# Substitutions in a minibinder against the UPF0342 protein KHY51_03425

The target is KHY51_03425, a UPF0342 protein from Bacillota. Its binding site is largely helical, with exposed hydrophobic side chains among charged ones.

Target sequence: MNVYDQAHGLAQAIKASEEYKQYDQAKKKIKDNEELENMIKDFQSKQFEMQAKQLSGGQLTPEDMAGVQQLYAILLKDPLAASYIEAEMRFSLMMKDVYEILGEATGMGDMLG

Starting binder, 65 residues: SPEEKAEFKKAMQRYVDYVKRFVKENPDDSDLDDRLYFEANMFFSQAATYVEQGDYPKAIALFQN

Computed backbone of the complex, before any changes:
């Protein structure tokens, strides 16, 4: 059994998954709306900076949290944005599980001495 | 250790600066931005596990490349 053949098989299975299909469909619908896409992009950027700050020991200000919360509330009112955010989360969770399986098998995700 | 925490904070800041620069330099490629943030979320999740375990060397290694 060839590792590269199995890797291609995994890639095909991911693309055939319901999680990927829903993500891909939602993403395509978002691309037709530049304003909405820009708001989602801004939301993702703010989340990224907040998560990095929190993880590295920084303190989140009330302004940090309020900005993300306000944008999230606006996006959830739009059915396309809400659908995209949910689909992206489900796809991300599936991919996290896939990477955990690979990390466990190779020992790359566990550095216990 | 305080030294390891400081080193992790520096590594994280360099990664954040890299991601922000990359997004700024590719403003028209929203698919690329999505992929970069997806990757970042996975690294943050894994780093959070290492940080909870106190294994800062492993957490630092996630963000050095």
């Amino acid at each position: 059994m060839n590792v590269y053949d199995q890797a291609h098989g995994l890639a095909q299975a991911i693309k055939a998954s319901e999680e990927y299909k829903q993500y891909d469909q939602a993403k395509k619908k978002i691309k037709d709306n530049e304003e909405l896409e820009n708001m989602i992009k801004d939301f993702q950027s703010k989340q990224f900076e907040m998560q990095a700050k929190q993880l590295s020991g920084g303190q989140l200000t009330p302004e940090d949290m309020a900005g993300v919360q306000q944008l999230y509330a606006i996006l959830l009112k739009d059915p396309l944005a809400a659908s995209y955010i949910e689909a992206e989360m489900r796809f991300s969770l599936m991919m996290k599980d896939v990477y955990e399986i690979l990390g466990e098998a190779t020992g790359m995700g566990d550095m216990l001495g | 250790s305080p030294e390891e925490k400081a080193e992790f904070k520096k590594a994280m800041q360099r990664y954040v600066d890299y991601v922000k620069r990359f997004v700024k330099e590719n403003p028209d490629d929203s698919d690329l931005d999505d992929r970069l943030y997806f990757e970042a979320n996975m690294f943050f999740s894994q780093a959070a596990t290492y940080v909870e375990q106190g294994d800062y060397p492993k957490a630092i290694a996630l963000f050095q490349n």

The binder's first helix lies against target Phe48, Ala52 and Leu55. Its second helix shares that patch and also reaches target Lys27, Lys41 and Tyr99. All structures and binding outcomes here come from computation, not measurement.

Each candidate is built on the running best, initially the starting binder, and compared with it. Residues belong to the binder unless identified as the target's.

## V19I

With V19I, predicted binding is weaker. Val19 in helix 1 rests against target Phe48. Isoleucine may be too bulky there, but this candidate cannot be placed reliably on the target, so the cause is uncertain.

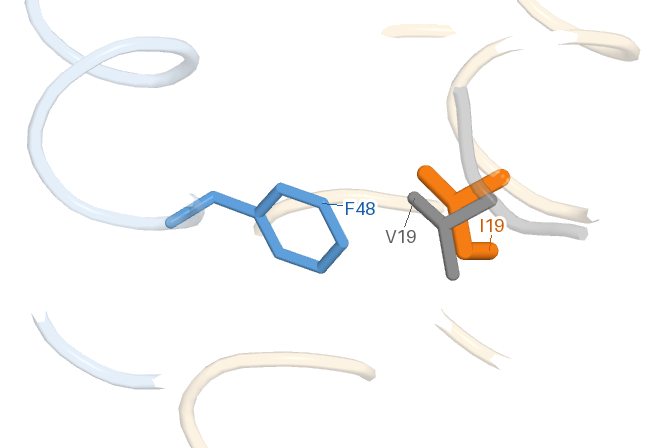
V19I beside target Phe48, with the old side chain gray, the new one orange and the target's residues blue. In every panel, a dashed line is a polar contact in that particular model; only those that persist from model to model count as bonds in the text.

## P27Q

P27Q leaves predicted binding about the same and is not kept. Either loop residue hydrogen-bonds to target Lys41 through its own backbone, which may explain why the side chain matters little.

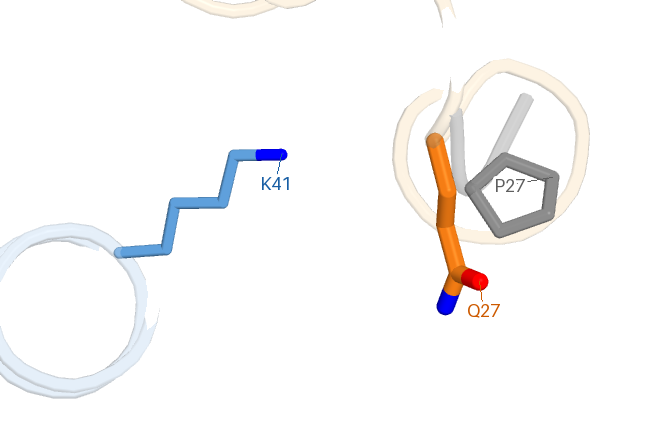
P27Q beside target Lys41.

## F43K

The F43K candidate is predicted to bind better and becomes the running best. Phe43 in helix 2 has no consistent partner, whereas Lys43 lies against target Leu112. Lysine's flexible hydrocarbon stem probably supplies packing while its charge stays solvated.

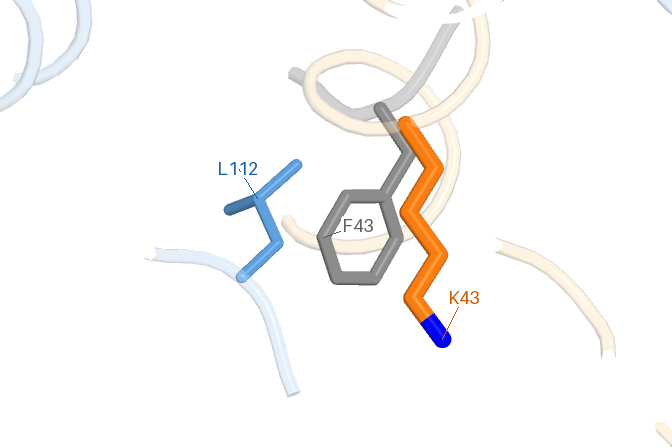
F43K beside target Leu112.

## K20S and F44L

The modelled interface deteriorates with K20S and F44L. Ser20 in helix 1 replaces a salt bridge to target Glu49 with a hydrogen bond. Leu44 in helix 2 retains target Phe48 and Gln51 but loses target Ala52 and Leu55, which the larger ring reaches. Either loss could be responsible.

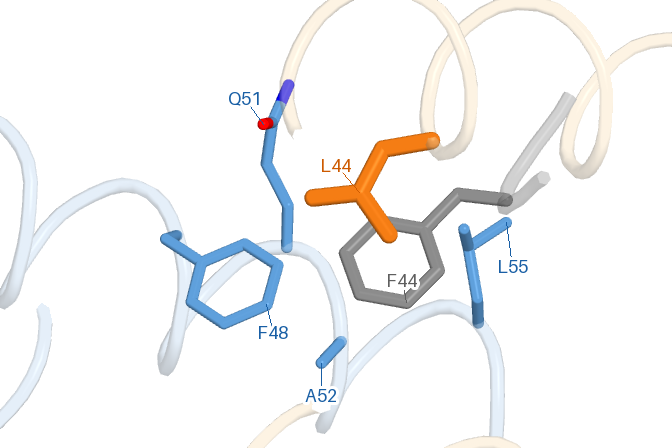
F44L with target Phe48, Gln51, Ala52 and Leu55.

## D33I

Predicted binding is stronger with D33I, which is carried forward. In the running best, Asp33 in helix 2 only grazes target Lys41. Isoleucine packs against that lysine, plausibly favoring its nonpolar stem. Phe38 and Asn41 also gain contact with target Glu88.

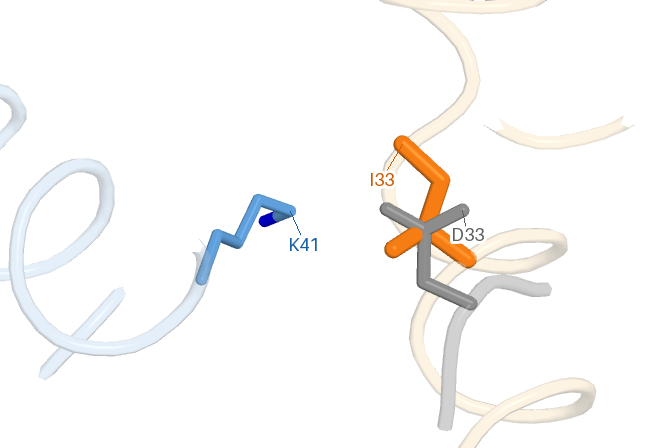
D33I beside target Lys41.

## N41H and K43Y

The candidate with N41H and K43Y is predicted to bind worse. In helix 2, Asn41 hydrogen-bonds to target Glu88, which His41 merely brushes. Tyr43 trades packing against target Leu112 for a hydrogen bond to its backbone, and Met42 and Leu62 lose that leucine too. Reduced packing may contribute, but neither substitution is isolated.

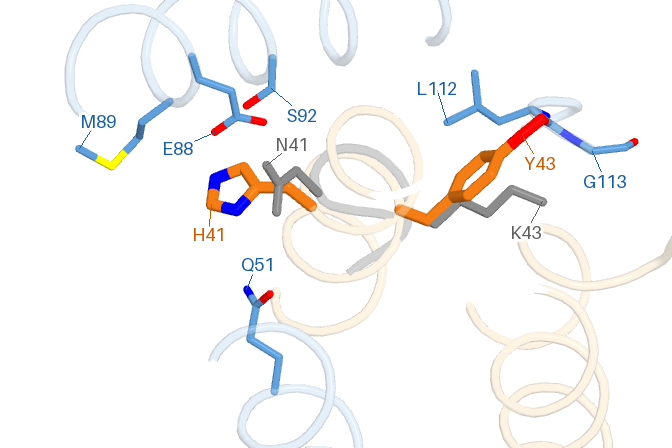
N41H and K43Y with target Gln51, Glu88, Ser92 and Leu112.

## Y37R

Y37R makes predicted binding far weaker. Tyr37 in helix 2 lies across target Gln44, Ser45 and Phe48. Arginine keeps only the glutamine of these, hydrogen-bonding to it, and adds a salt bridge to target Glu88. These polar gains apparently cannot replace the ring's packing.

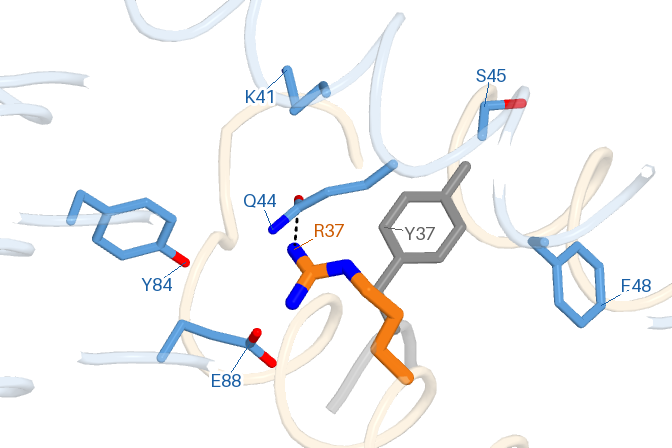
Y37R with target Gln44, Ser45, Phe48 and Glu88.

## F8L

With F8L, the modelled interface deteriorates. Phe8 in helix 1 sits against target Leu55, while the smaller leucine scarcely reaches it. Hydrophobic character seems insufficient here without the ring's reach.

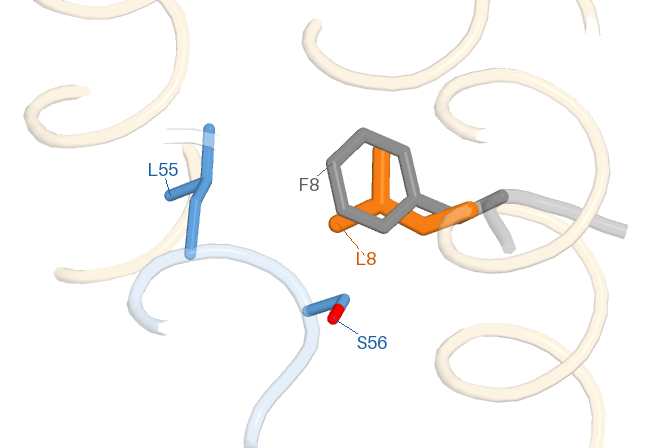
F8L with target Leu55 and Ser56.

## F22E and V51L

The modelled interface improves with F22E and V51L, and both join the running best. Leu51 in helix 2 reaches target Leu55, where the shorter valine has no lasting contact. Position 22 in helix 1 has no regular target partner before or after. Elsewhere, Tyr50 gains packing against target Asp110. The leucine's reach is a plausible cause, although the substitutions are not separated.

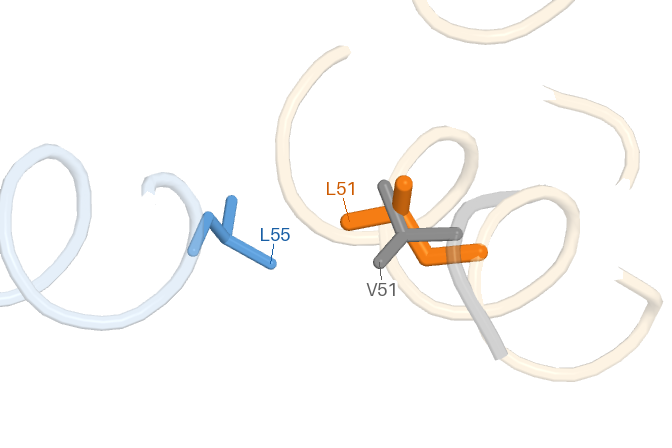
V51L beside target Leu55.

## Y15L and Q46Y

Combining Y15L and Q46Y gives much weaker predicted binding. In helix 1, Leu15 loses the tyrosine's contact with target Phe48. In helix 2, Tyr46 meets target Leu112 instead of the glutamine's partner, target Lys96. Lost aromatic packing may matter, but either substitution could contribute.

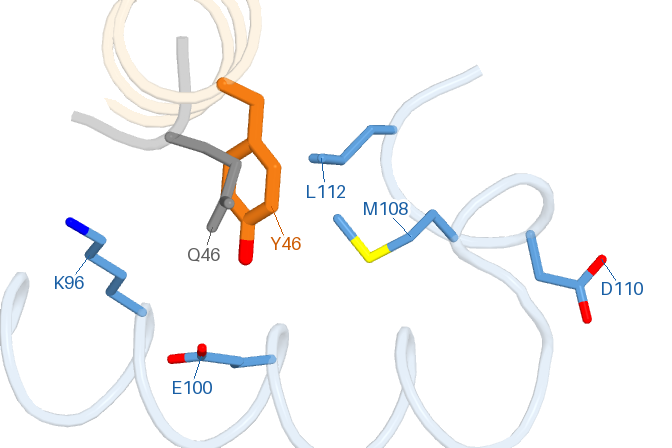
Q46Y with target Lys96 and Leu112.

## Q46W and N65Q

The candidate carrying Q46W and N65Q is predicted to bind worse. Trp46 leaves target Lys96 for target Tyr99, Glu100 and Asp110, hydrogen-bonding to the glutamate. At the binder's end, Gln65 loses the asparagine's hydrogen bond to the backbone of target Gly113. The tryptophan's broader contact apparently does not offset the losses.

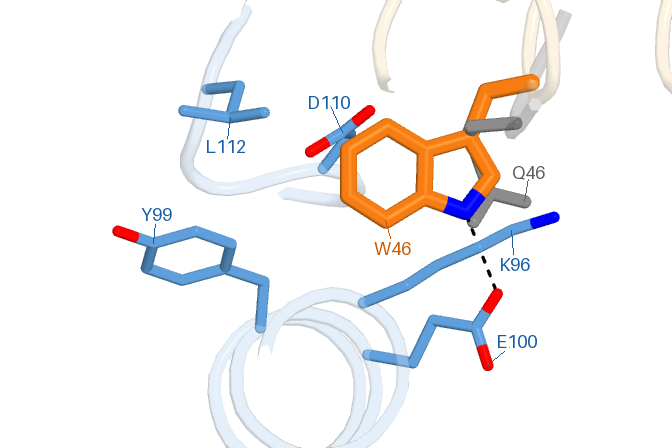
Q46W with target Lys96, Tyr99, Glu100 and Asp110.

## S30G and Y50I

Under S30G and Y50I, both in helix 2, the modelled interface deteriorates sharply. Gly30 loses serine's hydrogen bond to target Glu37 and may also loosen the helix. Ile50 gives up tyrosine's packing and hydrogen bond with target Asp110. Their separate costs are unknown.

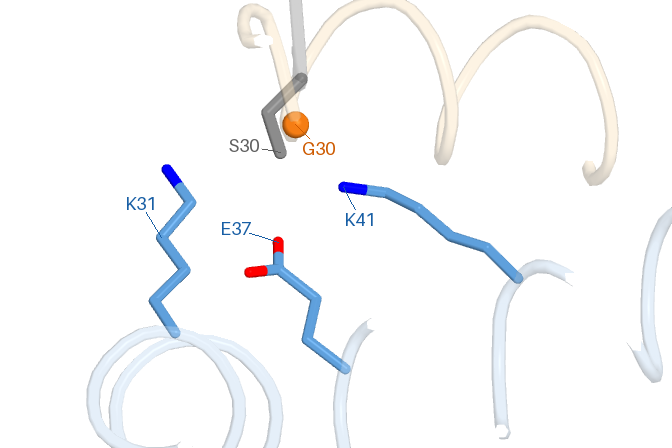
S30G with target Lys31, Glu37 and Lys41.

## F38T

Predicted binding is weaker with F38T. Phe38 in helix 2 nestles among target Tyr23, Phe91, Ser92 and Met95. Threonine hydrogen-bonds to target Tyr23 and Glu88 but loses the serine and methionine, suggesting that this largely nonpolar surface prefers a broad ring.

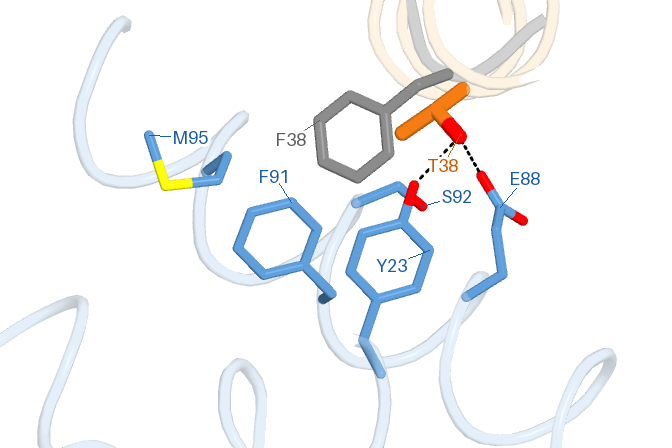
F38T with target Tyr23, Glu88, Phe91, Ser92 and Met95.

## M42W and N65S

With M42W and N65S, the candidate is predicted to bind far worse. Met42 in helix 2 touches target Ser92, Met95, Lys96, Tyr99 and Leu112. Tryptophan, perhaps too rigid, gains target Glu100 but loses target Ser92, Met95 and Tyr99. Ser65 also drops the hydrogen bond to target Gly113, so the cause may be shared.

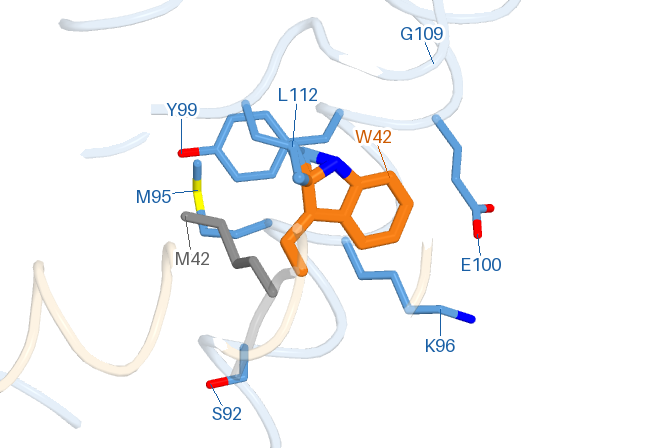
M42W with target Ser92, Met95, Lys96, Tyr99, Glu100 and Leu112.

## I33V

Predicted binding is essentially unchanged by I33V, so Ile33 stays. Both side chains pack against target Lys41, consistent with either branched hydrophobic residue being sufficient.

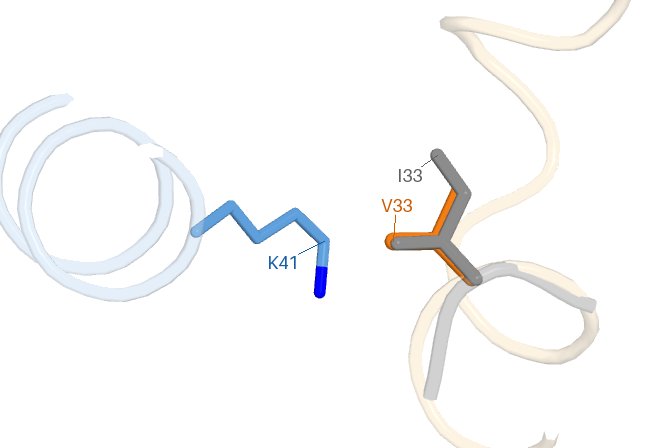
I33V beside target Lys41.

## Y37R with Glu22 and Leu51 present

On the current running best, Y37R again gives far weaker predicted binding. Arginine retains target Gln44 but loses target Ser45 and Phe48. As before, Ile33 parts from target Lys41, suggesting that the tyrosine also supports neighboring contacts.

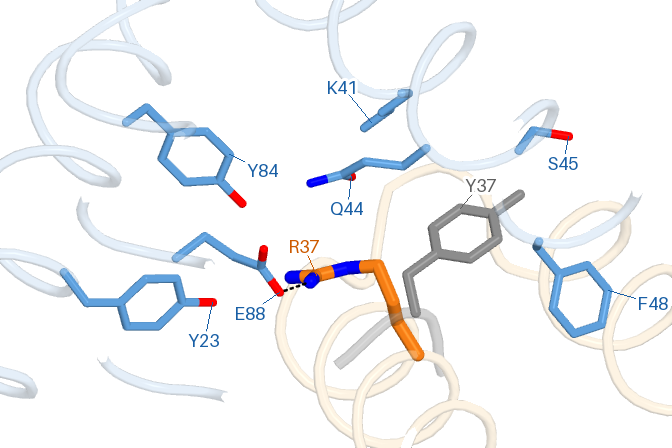
Y37R with target Lys41, Gln44, Ser45 and Phe48.

## Q46K

The Q46K candidate is predicted to bind worse. Lysine preserves contact with target Lys96, reaches target Asp110 and forms a salt bridge with target Glu100. These gains do not explain the result, though Tyr15 does lose target Phe48 elsewhere.

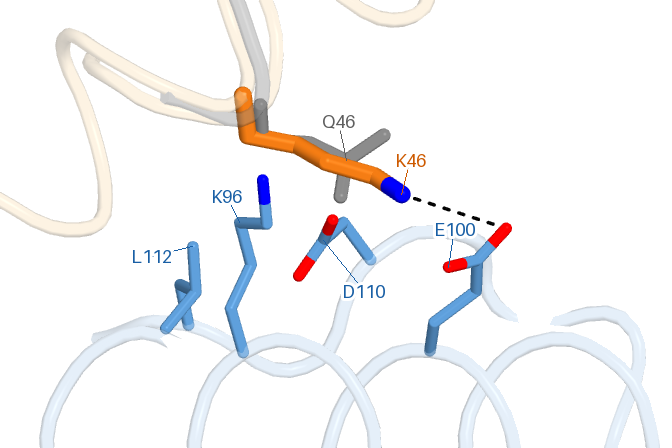
Q46K with target Lys96, Glu100 and Asp110.

## N41D and Q46K

Pairing N41D with Q46K weakens predicted binding. Asn41 now only skims the target, whereas Asp41 hydrogen-bonds to target Gln51 but brings a negative charge near target Glu88. Lys46 again pairs with target Glu100. Repulsion at position 41 is possible, but Q46K is already unfavorable alone.

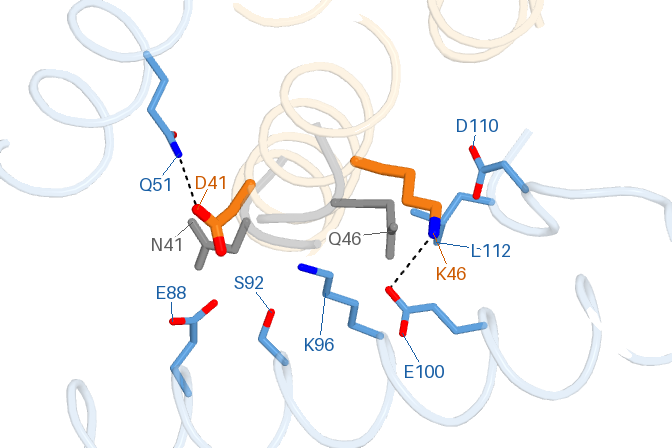
N41D and Q46K with target Gln51, Glu88, Lys96 and Glu100.

## K20E and Y37R

The modelled interface deteriorates greatly with K20E and Y37R. Glu20 touches target Phe48 but replaces the salt bridge to target Glu49 with a like-charge pairing. Arg37 again loses target Ser45 and Phe48. Since Y37R alone is very costly, the share due to K20E is unclear.

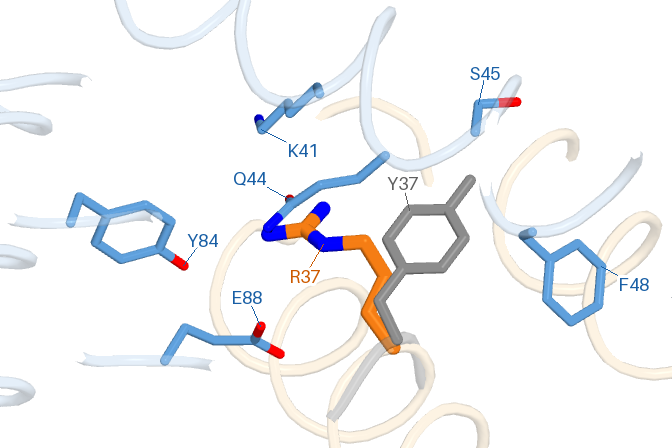
Y37R with target Gln44, Ser45 and Phe48.

## F22E, D33I, F43K and V51L together

The best design overall combines F22E, D33I, F43K and V51L. It is predicted to bind far better than the starting binder, and its interface is modelled with confidence.

Final sequence: SPEEKAEFKKAMQRYVDYVKREVKENPDDSDLIDRLYFEANMKFSQAATYLEQGDYPKAIALFQN

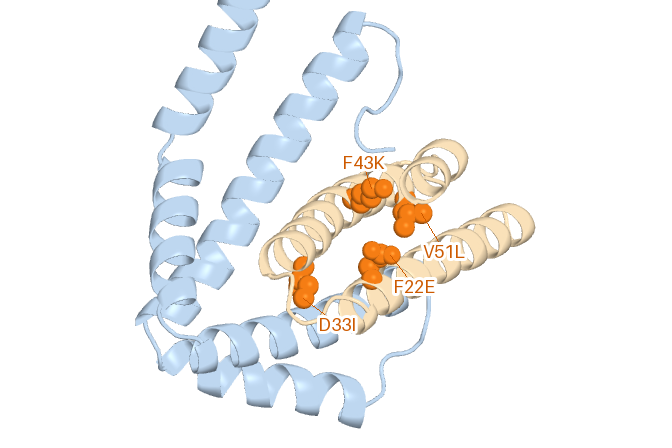
The final complex, with the target pale blue, the binder pale orange and the substituted side chains as orange spheres.

## What this target wants from a binder

The predictions favor broad nonpolar coverage of target Phe48 and Leu55. Single substitutions support aromatic rings at binder positions 37 and 8 and, less clearly, valine at 19. Tyr15, Phe44 and Leu51 share this patch, though their evidence comes from paired substitutions.

Elsewhere on helix 2, the predictions favor isoleucine or valine at 33 against target Lys41, phenylalanine at 38 against target Phe91 and Met95, and lysine at 43 against target Leu112. More tentatively, they favor keeping flexible Met42, the salt bridge from Lys20 to target Glu49, and the hydrogen bonds of Ser30, Tyr50 and Asn65.

They disfavor arginine at 37 and lysine at 46, and possibly bulky rings at 42 and 46 or acidic residues facing target Glu49 and Glu88. In these models, a new hydrogen bond or salt bridge does not repay the loss of a well-packed aromatic ring.